Mutating a nanobody against a PilZ domain protein

A leucine sits at the start of a loop in a bacterial PilZ domain-containing protein, beside strands carrying lysine and glutamate. This patch is the target site for our binder, a nanobody. Every structure and binding outcome here is computed, not measured.

Target: MSVERRQQDRKVLSLKAELVSGKRRYSCFIKNLTAAGAYIETVPSSVPMELSPQSKVELTFQTSAGKVLNLPGVVKWSSADSKSVSRCTNCLGIEILVQSSGLKEFLKTLP

Starting binder: QVQLQESGGGLVQAGGSLRLSCAASGRTDSINVMAWFRQTPGKEREFVAAIWLDDGSALYADSVKGRLTISRGNAKNTVSLQMNVLKPDDTAVYYCAAASKTGGENKTYWGQGTQVTVSS

Predicted complex (target, then binder):
Amino acid sequence: MSVERRQQDRKVLSLKAELVSGKRRYSCFIKNLTAAGAYIETVPSSVPMELSPQSKVELTFQTSAGKVLNLPGVVKWSSADSKSVSRCTNCLGIEILVQSSGLKEFLKTLP
Amino acid sequence: QVQLQESGGGLVQAGGSLRLSCAASGRTDSINVMAWFRQTPGKEREFVAAIWLDDGSALYADSVKGRLTISRGNAKNTVSLQMNVLKPDDTAVYYCAAASKTGGENKTYWGQGTQVTVSS
């Protein structure tokens, strides 16, 4: 999947979020978001990120209206393990497992 | 074409336990994940737990780890949520959700919810 085609199909963001996998927490930014998936960039850290494809994650962020959304997901690709071309060294593609009405309503508020 | 029926909600004292169940019926052959969400007035539905039906692996929201357990039930496309050491903050309507992939797209079905009330 090309980066250009994914960007054409997704809302472009820079939304602060937290990604949780097991006991590990990663600060991150959501760069693109749809009802089915998210493209995120983790904040660089001296502790290695231990997320690979199929890792189960919870993605949590606060909307501009102050609502908290927590989205169950699975890692589909990472910039370290992907054969796809990537400009980001700390990026992940997340499939969102369940599309809640809160997520769908939030997406309608984005330009 | 998927119907979900939750059961097991009710009133319980803080520190107590409760077991919720959810059964999916209809066109269930493509359901791969079932989940629990909960909602309090004025907030969005909060993810609680999910389970992959093929292998029983689970994902929990950070806020409920160690107290709540999702498991597959005896019947196909049935799941339960065992809720222990309940707190007043666990008071909510609990919704069952089922996710299916048809034609490569995810679709989510929701139950009508069951009320859980935890008194202090």
């Amino acid at each position: 999947m090309s980066v250009e085609r994914r960007q054409q199909d997704r809302k472009v963001l820079s939304l602060k979020a937290e990604l949780v996998s097991g006991k590990r927490r990663y600060s991150c930014f959501i760069k693109n978001l749809t009802a089915a998936g998210a493209y995120i960039e983790t904040v660089p850290s001296s502790v290695p990120m231990e997320l690979s494809p199929q890792s189960k994650v919870e993605l949590t962020f606060q909307t501009s209206a102050g609502k908290v959304l927590n989205l169950p997901g699975v890692v589909k690709w990472s910039s370290a393990d992907s054969k796809s071309v990537s400009r980001c060294t700390n990026c992940l593609g997340i499939e969102i497992l369940v599309q809640s009405s809160g997520l769908k309503e939030f997406l309608k508020t984005l330009p | 074409q998927v119907q979900l029926q939750e059961s097991g909600g009710g009133l319980v004292q803080a520190g107590g336990s409760l077991r919720l169940s959810c059964a999916a019926s209809g066109r269930t052959d493509s359901i791969n994940v079932m989940a629990w969400f909960r909602q309090t007035p004025g907030k969005e539905r909060e993810f609680v737990a999910a389970i992959w039906l093929d292998d029983g692996s689970a994902l929990y929201a950070d806020s409920v780890k160690g107290r709540l357990t999702i498991s597959r039930g005896n019947a196909k496309n049935t799941v339960s949520l065992q809720m222990n050491v309940l707190k007043p903050d666990d008071t909510a309507v609990y919704y069952c959700a089922a996710a299916s992939k048809t034609g490569g797209e995810n679709k989510t079905y929701w139950g009508q919810g069951t009320q859980v009330t935890v008194s202090s």

Numbering runs sequentially along each chain, without an antibody scheme. Mutations are always in the binder, and each mutant is built on and compared with the reference, the best design so far.

Lys101 in the binder's CDR3 forms a salt bridge with target Glu95 and lies near target Lys76. Is it true that K101D leaves predicted binding unaffected? Result: No, it drops sharply. No reliable complex emerges, probably because aspartate turns attraction to Glu95 into repulsion.

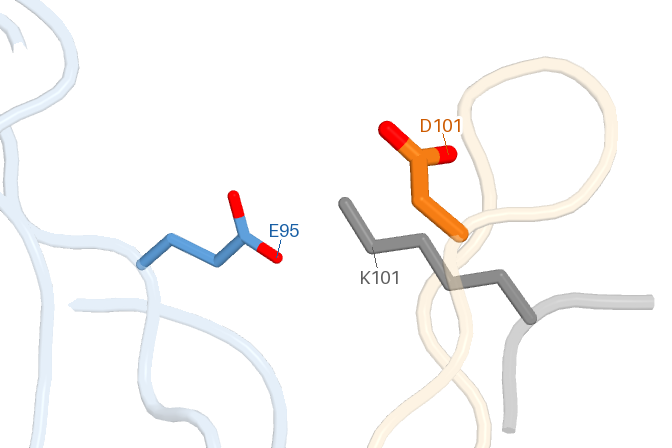
K101D near target Glu95, with the old side chain gray, the new one orange and target residues blue. Each close-up shows one of several predicted models, with close polar atoms joined by dashes; the text follows the consensus of the predictions, so the two can differ.

Binder Ser57 grazes target Lys56, Lys101 pairs with target Glu95, and Asn106 hydrogen-bonds to Glu95 and the target's Ile96 backbone. Does S57N+K101R+N106L leave predicted binding unchanged? Result: No, it goes down. Asn57 stays peripheral and Arg101 keeps the salt bridge. Leu106 trades hydrogen bonds for contact with target Leu97 and Gln99, and binder Thr108 loses a hydrogen bond to Gln99. Those losses may matter, but no mutation is isolated.

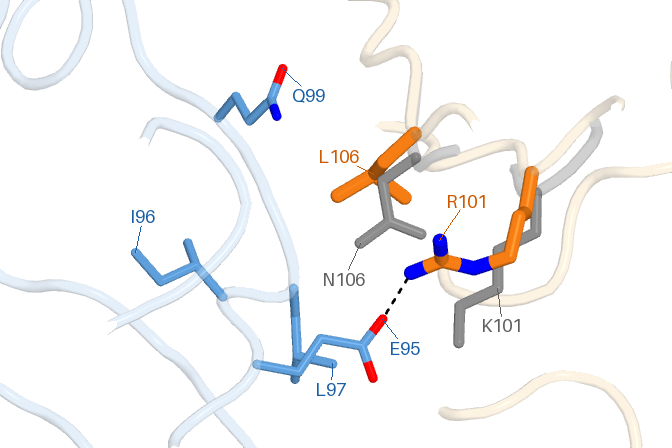
N106L and K101R with target Glu95, Ile96, Leu97 and Gln99.

Trp52 in the binder's CDR2 rests against target Lys56 and Leu97. Does W52Y weaken the modelled interaction? Result: Yes, it does. Tyrosine keeps Lys56 and hydrogen-bonds to the target backbone at Val57 and Gly73, but leaves Leu97, and framework contacts shift. The new bonds may not repay the cost of burying a hydroxyl.

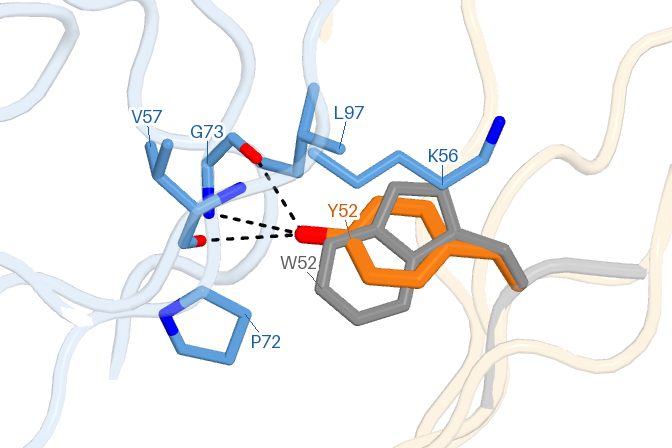
W52Y with target Lys56, Val57, Gly73 and Leu97, the old binder overlaid on the new pose.

Ala35 in the binder's CDR1 only brushes target Val98. Does A35G affect predicted binding? Result: It seems to: binding weakens greatly. The model finds no convincing pose. So slight a contact hardly explains this; glycine may loosen the nanobody's own structure.

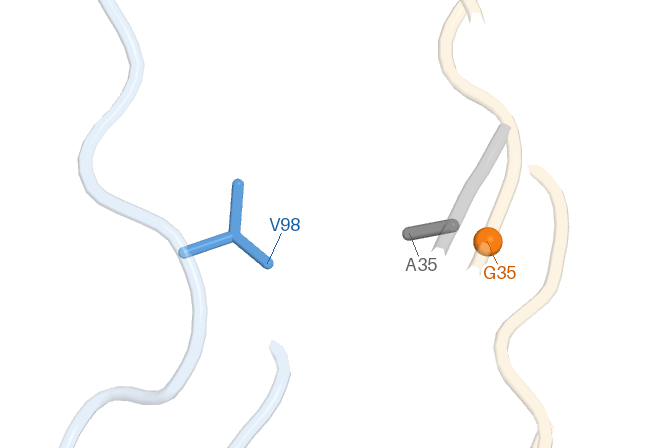
A35G beside target Val98.

Back to binder Trp52, which lies against target Lys56 and Leu97. Would W52L leave predicted binding unaffected? Result: No, it falls steeply. The nanobody docks differently, with Leu52 against target Phe29 and Lys31. The original pose seems to need a broad ring here.

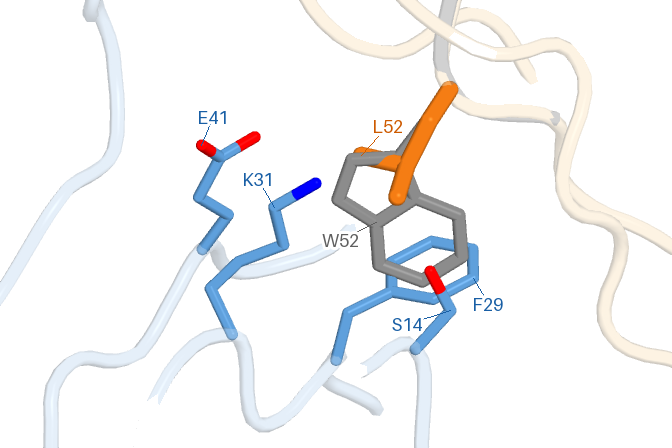
W52L with target Phe29 and Lys31, the old binder overlaid on the new pose.

Binder Trp52 contacts target Lys56 and Leu97, Ser100 has no steady partner, and Asn106 bonds to target Glu95 and Ile96. Does W52L+S100V+N106Y leave predicted binding unchanged? Result: No, it goes far down. No dependable pose appears. W52L is damaging alone, so we learn little about its companions.

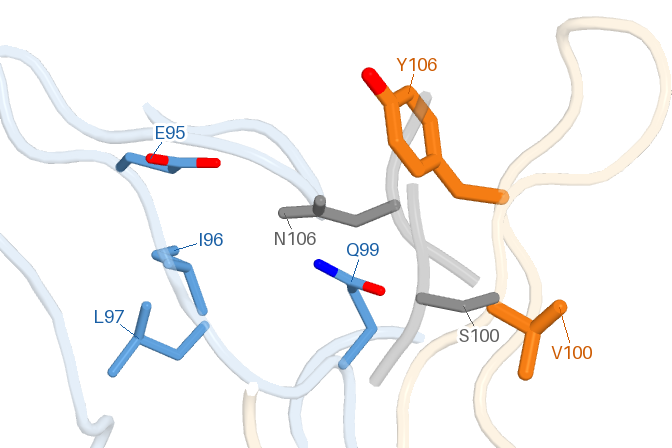
N106Y and S100V overlaid on the reference pose, with target Glu95, Ile96, Leu97 and Gln99.

Binder Ala58 skims target Lys56, Leu59 meets target Lys56, Val57 and Pro72, and Lys101 pairs with target Glu95. Does A58S+L59R+K101Y weaken the modelled interaction? Result: Yes, severely. The binder cannot be placed with confidence. Losing the salt bridge and putting a charge near Lys56 are both plausible causes.

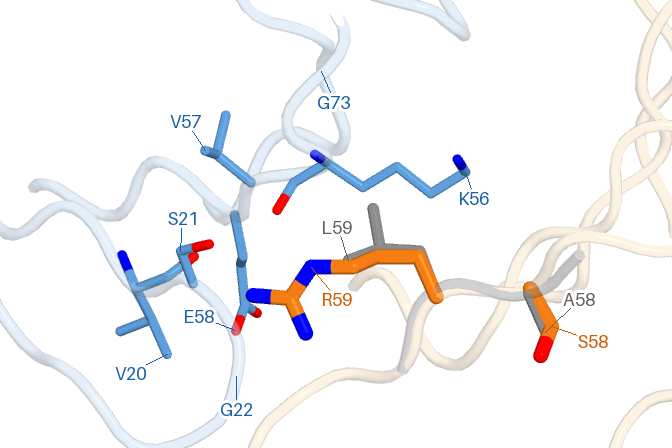
L59R and A58S overlaid on the reference pose, with target Val20, Lys56, Val57 and Glu58.

Now take binder Lys101, the partner of target Glu95, by itself. Does K101Y affect predicted binding? Result: It seems to: binding is much weaker. Again there is no reliable pose, so this mutation could account for the previous outcome. Tyrosine presumably cannot replace a positive charge facing Glu95.

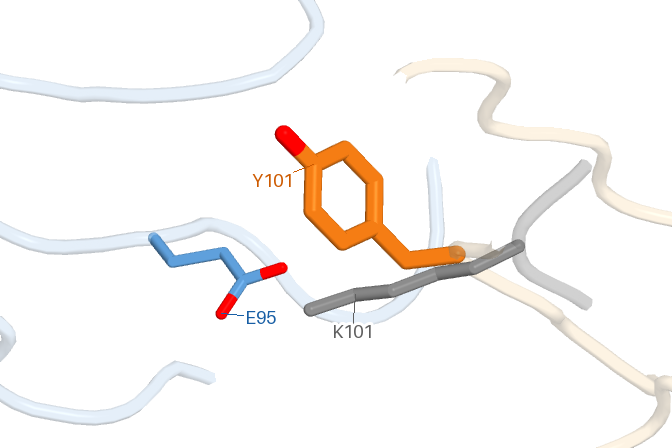
K101Y overlaid on the reference pose, near target Glu95.

Leu59 in the binder's CDR2 touches target Lys56, Val57 and Pro72. Is it true that L59F leaves predicted binding unaffected? Result: No, it rises. Phenylalanine spreads over target Val20, Lys56, Val57 and Glu58, while framework Glu44 gains a hydrogen bond to target Ser101. The flat ring probably covers these strands better. L59F joins the reference.

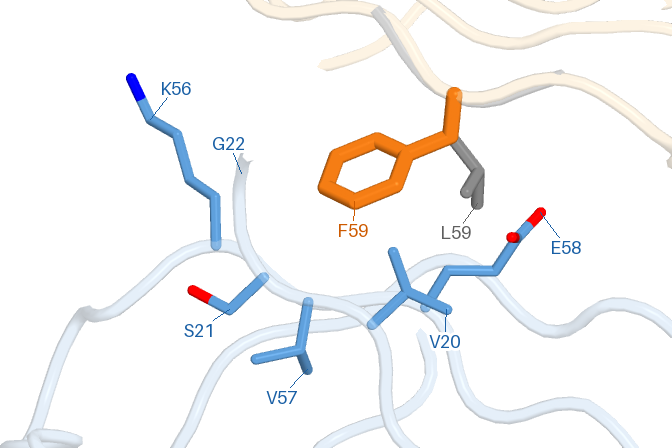
L59F with target Val20, Lys56, Val57 and Glu58, the old binder overlaid on the new pose.

Binder Asp54 now forms a salt bridge with target Lys56. Does D54F leave predicted binding unchanged? Result: No, it drops a long way. No credible complex forms. The charge is gone, and a bulky, greasy ring may fit poorly beside the lysine's tip.

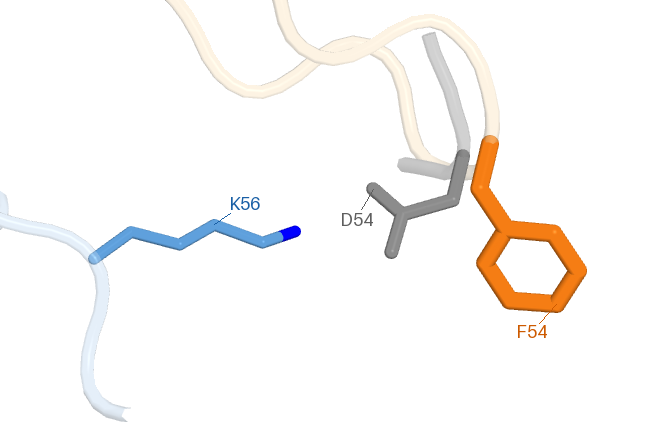
D54F beside target Lys56.

Asn32 in the binder's CDR1 makes only glancing contact with target Leu97. Does N32S weaken the modelled interaction? Result: No, the interaction tightens. Serine is just as peripheral, and binder Phe59 loses contact with target Lys56, so the contacts don't explain the gain. N32S is carried forward.

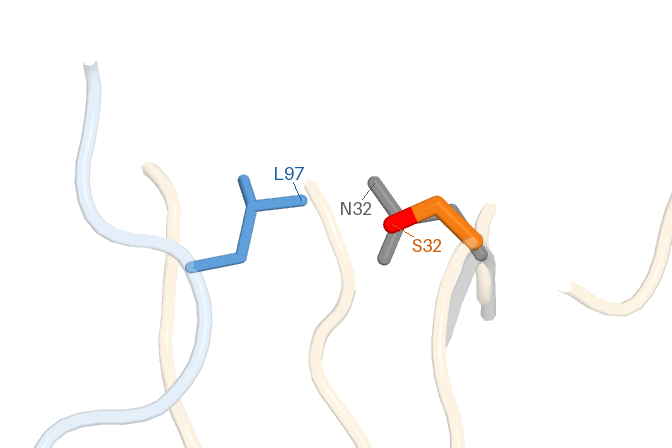
N32S near target Leu97.

Binder Phe59 covers target Val20, Val57 and Glu58. Does F59T affect predicted binding? Result: It doesn't appear to. Threonine hydrogen-bonds to Glu58, and binder Asp62 gains a salt bridge with target Arg25. Polar contacts may offset the lost ring. The reference keeps Phe59.

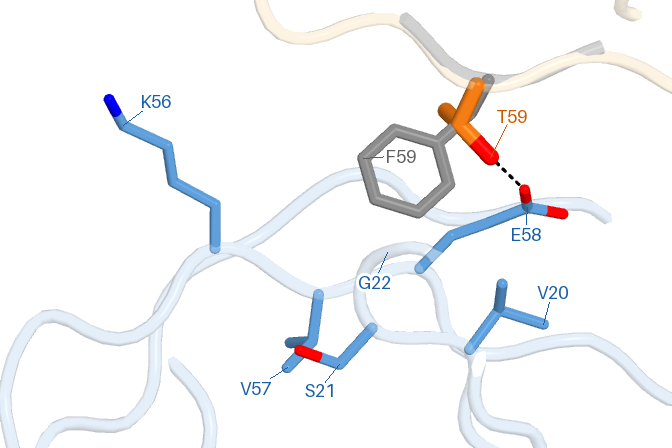
F59T with target Val20, Val57 and Glu58.

Binder Ser32 sits at the fringe of target Leu97. Would S32Y leave predicted binding unaffected? Result: No, it falls sharply. Tyrosine does settle against Leu97, and other contacts appear too, so the loss has no clear explanation. More contact is no guarantee of a better design.

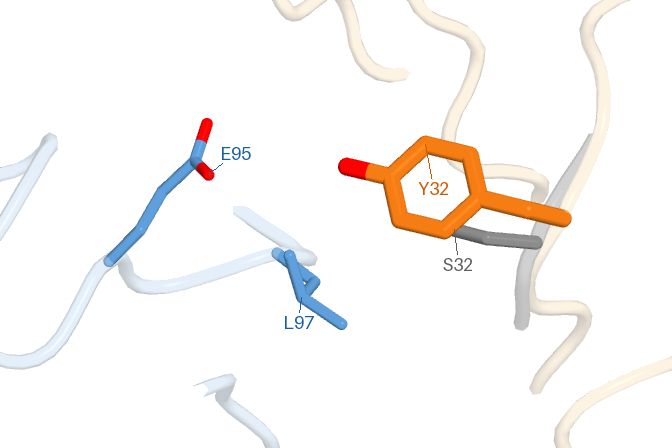
S32Y with target Glu95 and Leu97.

Binder Val33 grazes target Leu97 and Val98, Trp52 now touches target Lys56, Pro72, Gly73 and Leu97, and Ser57 skims Lys56. Does V33L+W52F+S57L leave predicted binding unchanged? Result: No, it goes up. Leu33 reaches Leu97, Phe52 fits among Lys56, Leu97 and target Val74, and Leu57 lies along Lys56. Better hydrophobic fit around the leucine and the lysine's carbon chain is a likely reason, though the credit can't be divided. All three enter the reference.

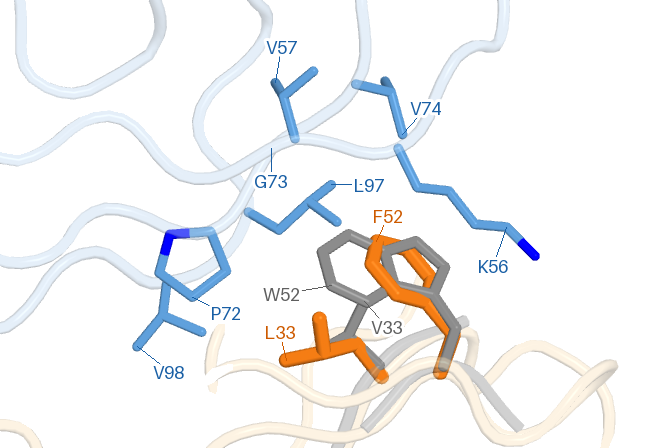
W52F and V33L with target Lys56, Val74, Leu97 and Val98.

Binder Phe52 sits among target Lys56, Val74 and Leu97. Does F52K weaken the modelled interaction? Result: Yes, drastically. No trustworthy pose remains. A positive charge probably suits neither the hydrophobic neighbors nor Lys56.

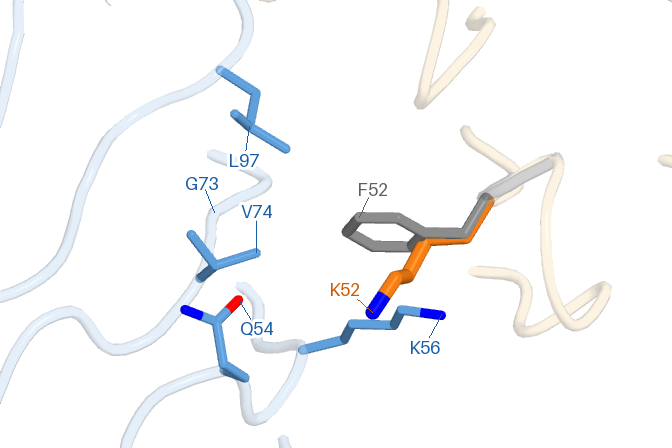
F52K overlaid on the reference pose, with target Lys56, Val74 and Leu97.

Binder Ser32 brushes target Leu97, Asp54 pairs with target Lys56, and Phe59 covers target Val20, Val57 and Glu58. Does S32R+D54T+F59Y affect predicted binding? Result: It doesn't appear to. Arg32 takes over the salt bridge to target Glu95 from binder Lys101. Thr54 gives up its pairing with Lys56, while Tyr59 hydrogen-bonds to the target backbone at Val20, Gly22 and Lys56. Gains and losses may cancel, and the reference stands.

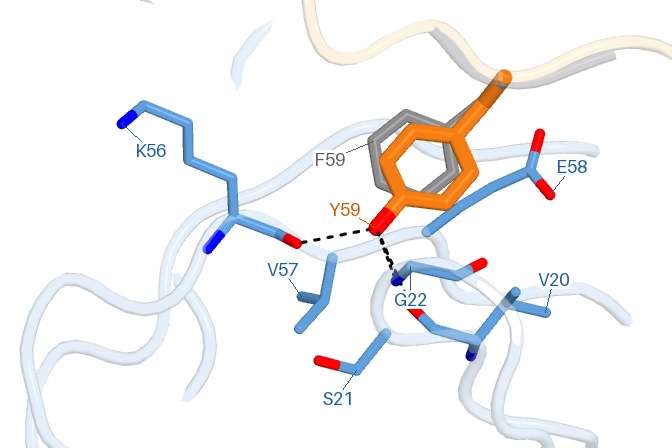
F59Y with target Val20, Gly22, Lys56, Val57 and Glu58.

Consider binder Phe52 again, against target Lys56, Val74 and Leu97. Is it true that F52L leaves predicted binding unaffected? Result: No, it drops steeply. The model settles on no firm pose. As with W52L, hydrophobicity without a ring seems insufficient.

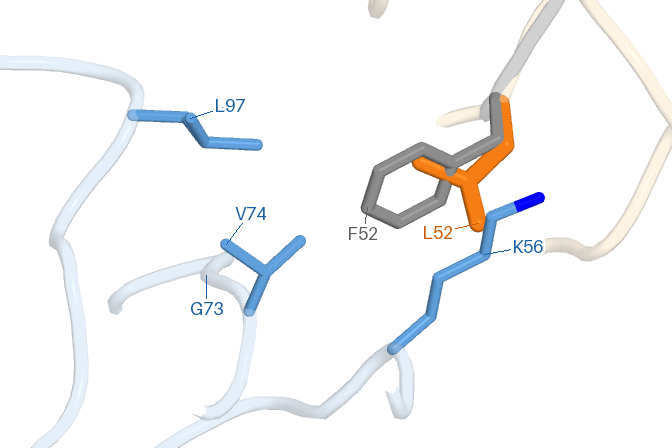
F52L overlaid on the reference pose, with target Lys56, Val74 and Leu97.

Binder Phe52 contacts target Lys56, Val74 and Leu97, Leu57 lies along Lys56, and Phe59 covers target Val20, Val57 and Glu58. Does F52Y+L57R+F59L leave predicted binding unchanged? Result: No, it goes far down. Tyr52 again bonds to the backbone of Val57 and target Gly73, Arg57 bonds to the Lys56 backbone, and Leu59 shifts to Glu58 and target Pro72. Tyr52 and Leu59 each fared worse in earlier single comparisons, so both may contribute, as may a positive charge near Lys56.

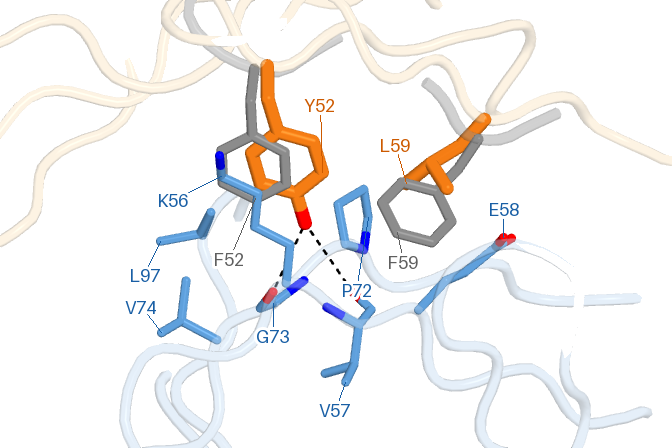
F52Y and F59L with target Lys56, Val57, Glu58, Pro72, Gly73 and Leu97.

The best design overall carries N32S+V33L+W52F+S57L+L59F. Its modelled interface is confident, and its predicted binding is far better than the start's.

Final binder: QVQLQESGGGLVQAGGSLRLSCAASGRTDSISLMAWFRQTPGKEREFVAAIFLDDGLAFYADSVKGRLTISRGNAKNTVSLQMNVLKPDDTAVYYCAAASKTGGENKTYWGQGTQVTVSS

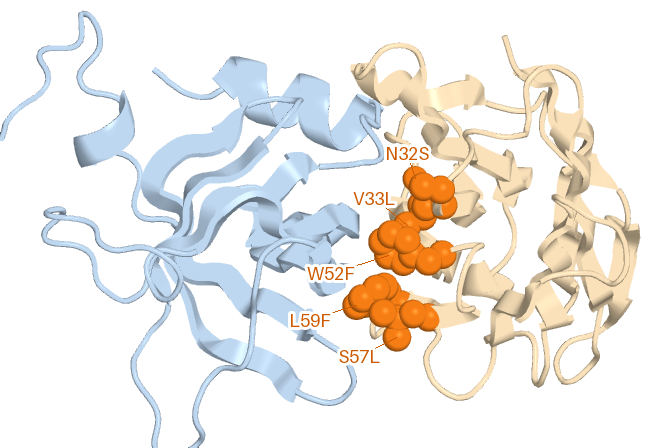
The final complex, with the target pale blue, the binder pale orange and side chains that differ from the start as orange spheres.

So what does this target want? The predictions favor an aromatic ring at binder position 52, among target Lys56, Val74 and Leu97. Phenylalanine serves in the best design, with leucines at 33 and 57, and tryptophan also works. Tyrosine does less well, and leucine and lysine do much worse. At binder position 59, phenylalanine beats leucine, while threonine does about as well as phenylalanine.

They also favor a positive charge facing target Glu95, normally from binder Lys101. Binder Asp54 and Asp55 pair with target Lys56, although threonine at 54 is tolerated in one combination. The binder's Asn106 and Thr108 hydrogen-bond to the target loop from Leu97 to Gln99, and its framework Phe37, Phe47 and Trp110 cover target Pro72, Val98 and Ser100, though these roles are never tested singly.

Finally, the predictions favor keeping serine at binder position 32 and alanine at 35, and avoiding tyrosine at 32, glycine at 35, phenylalanine at 54, and aspartate or tyrosine at 101.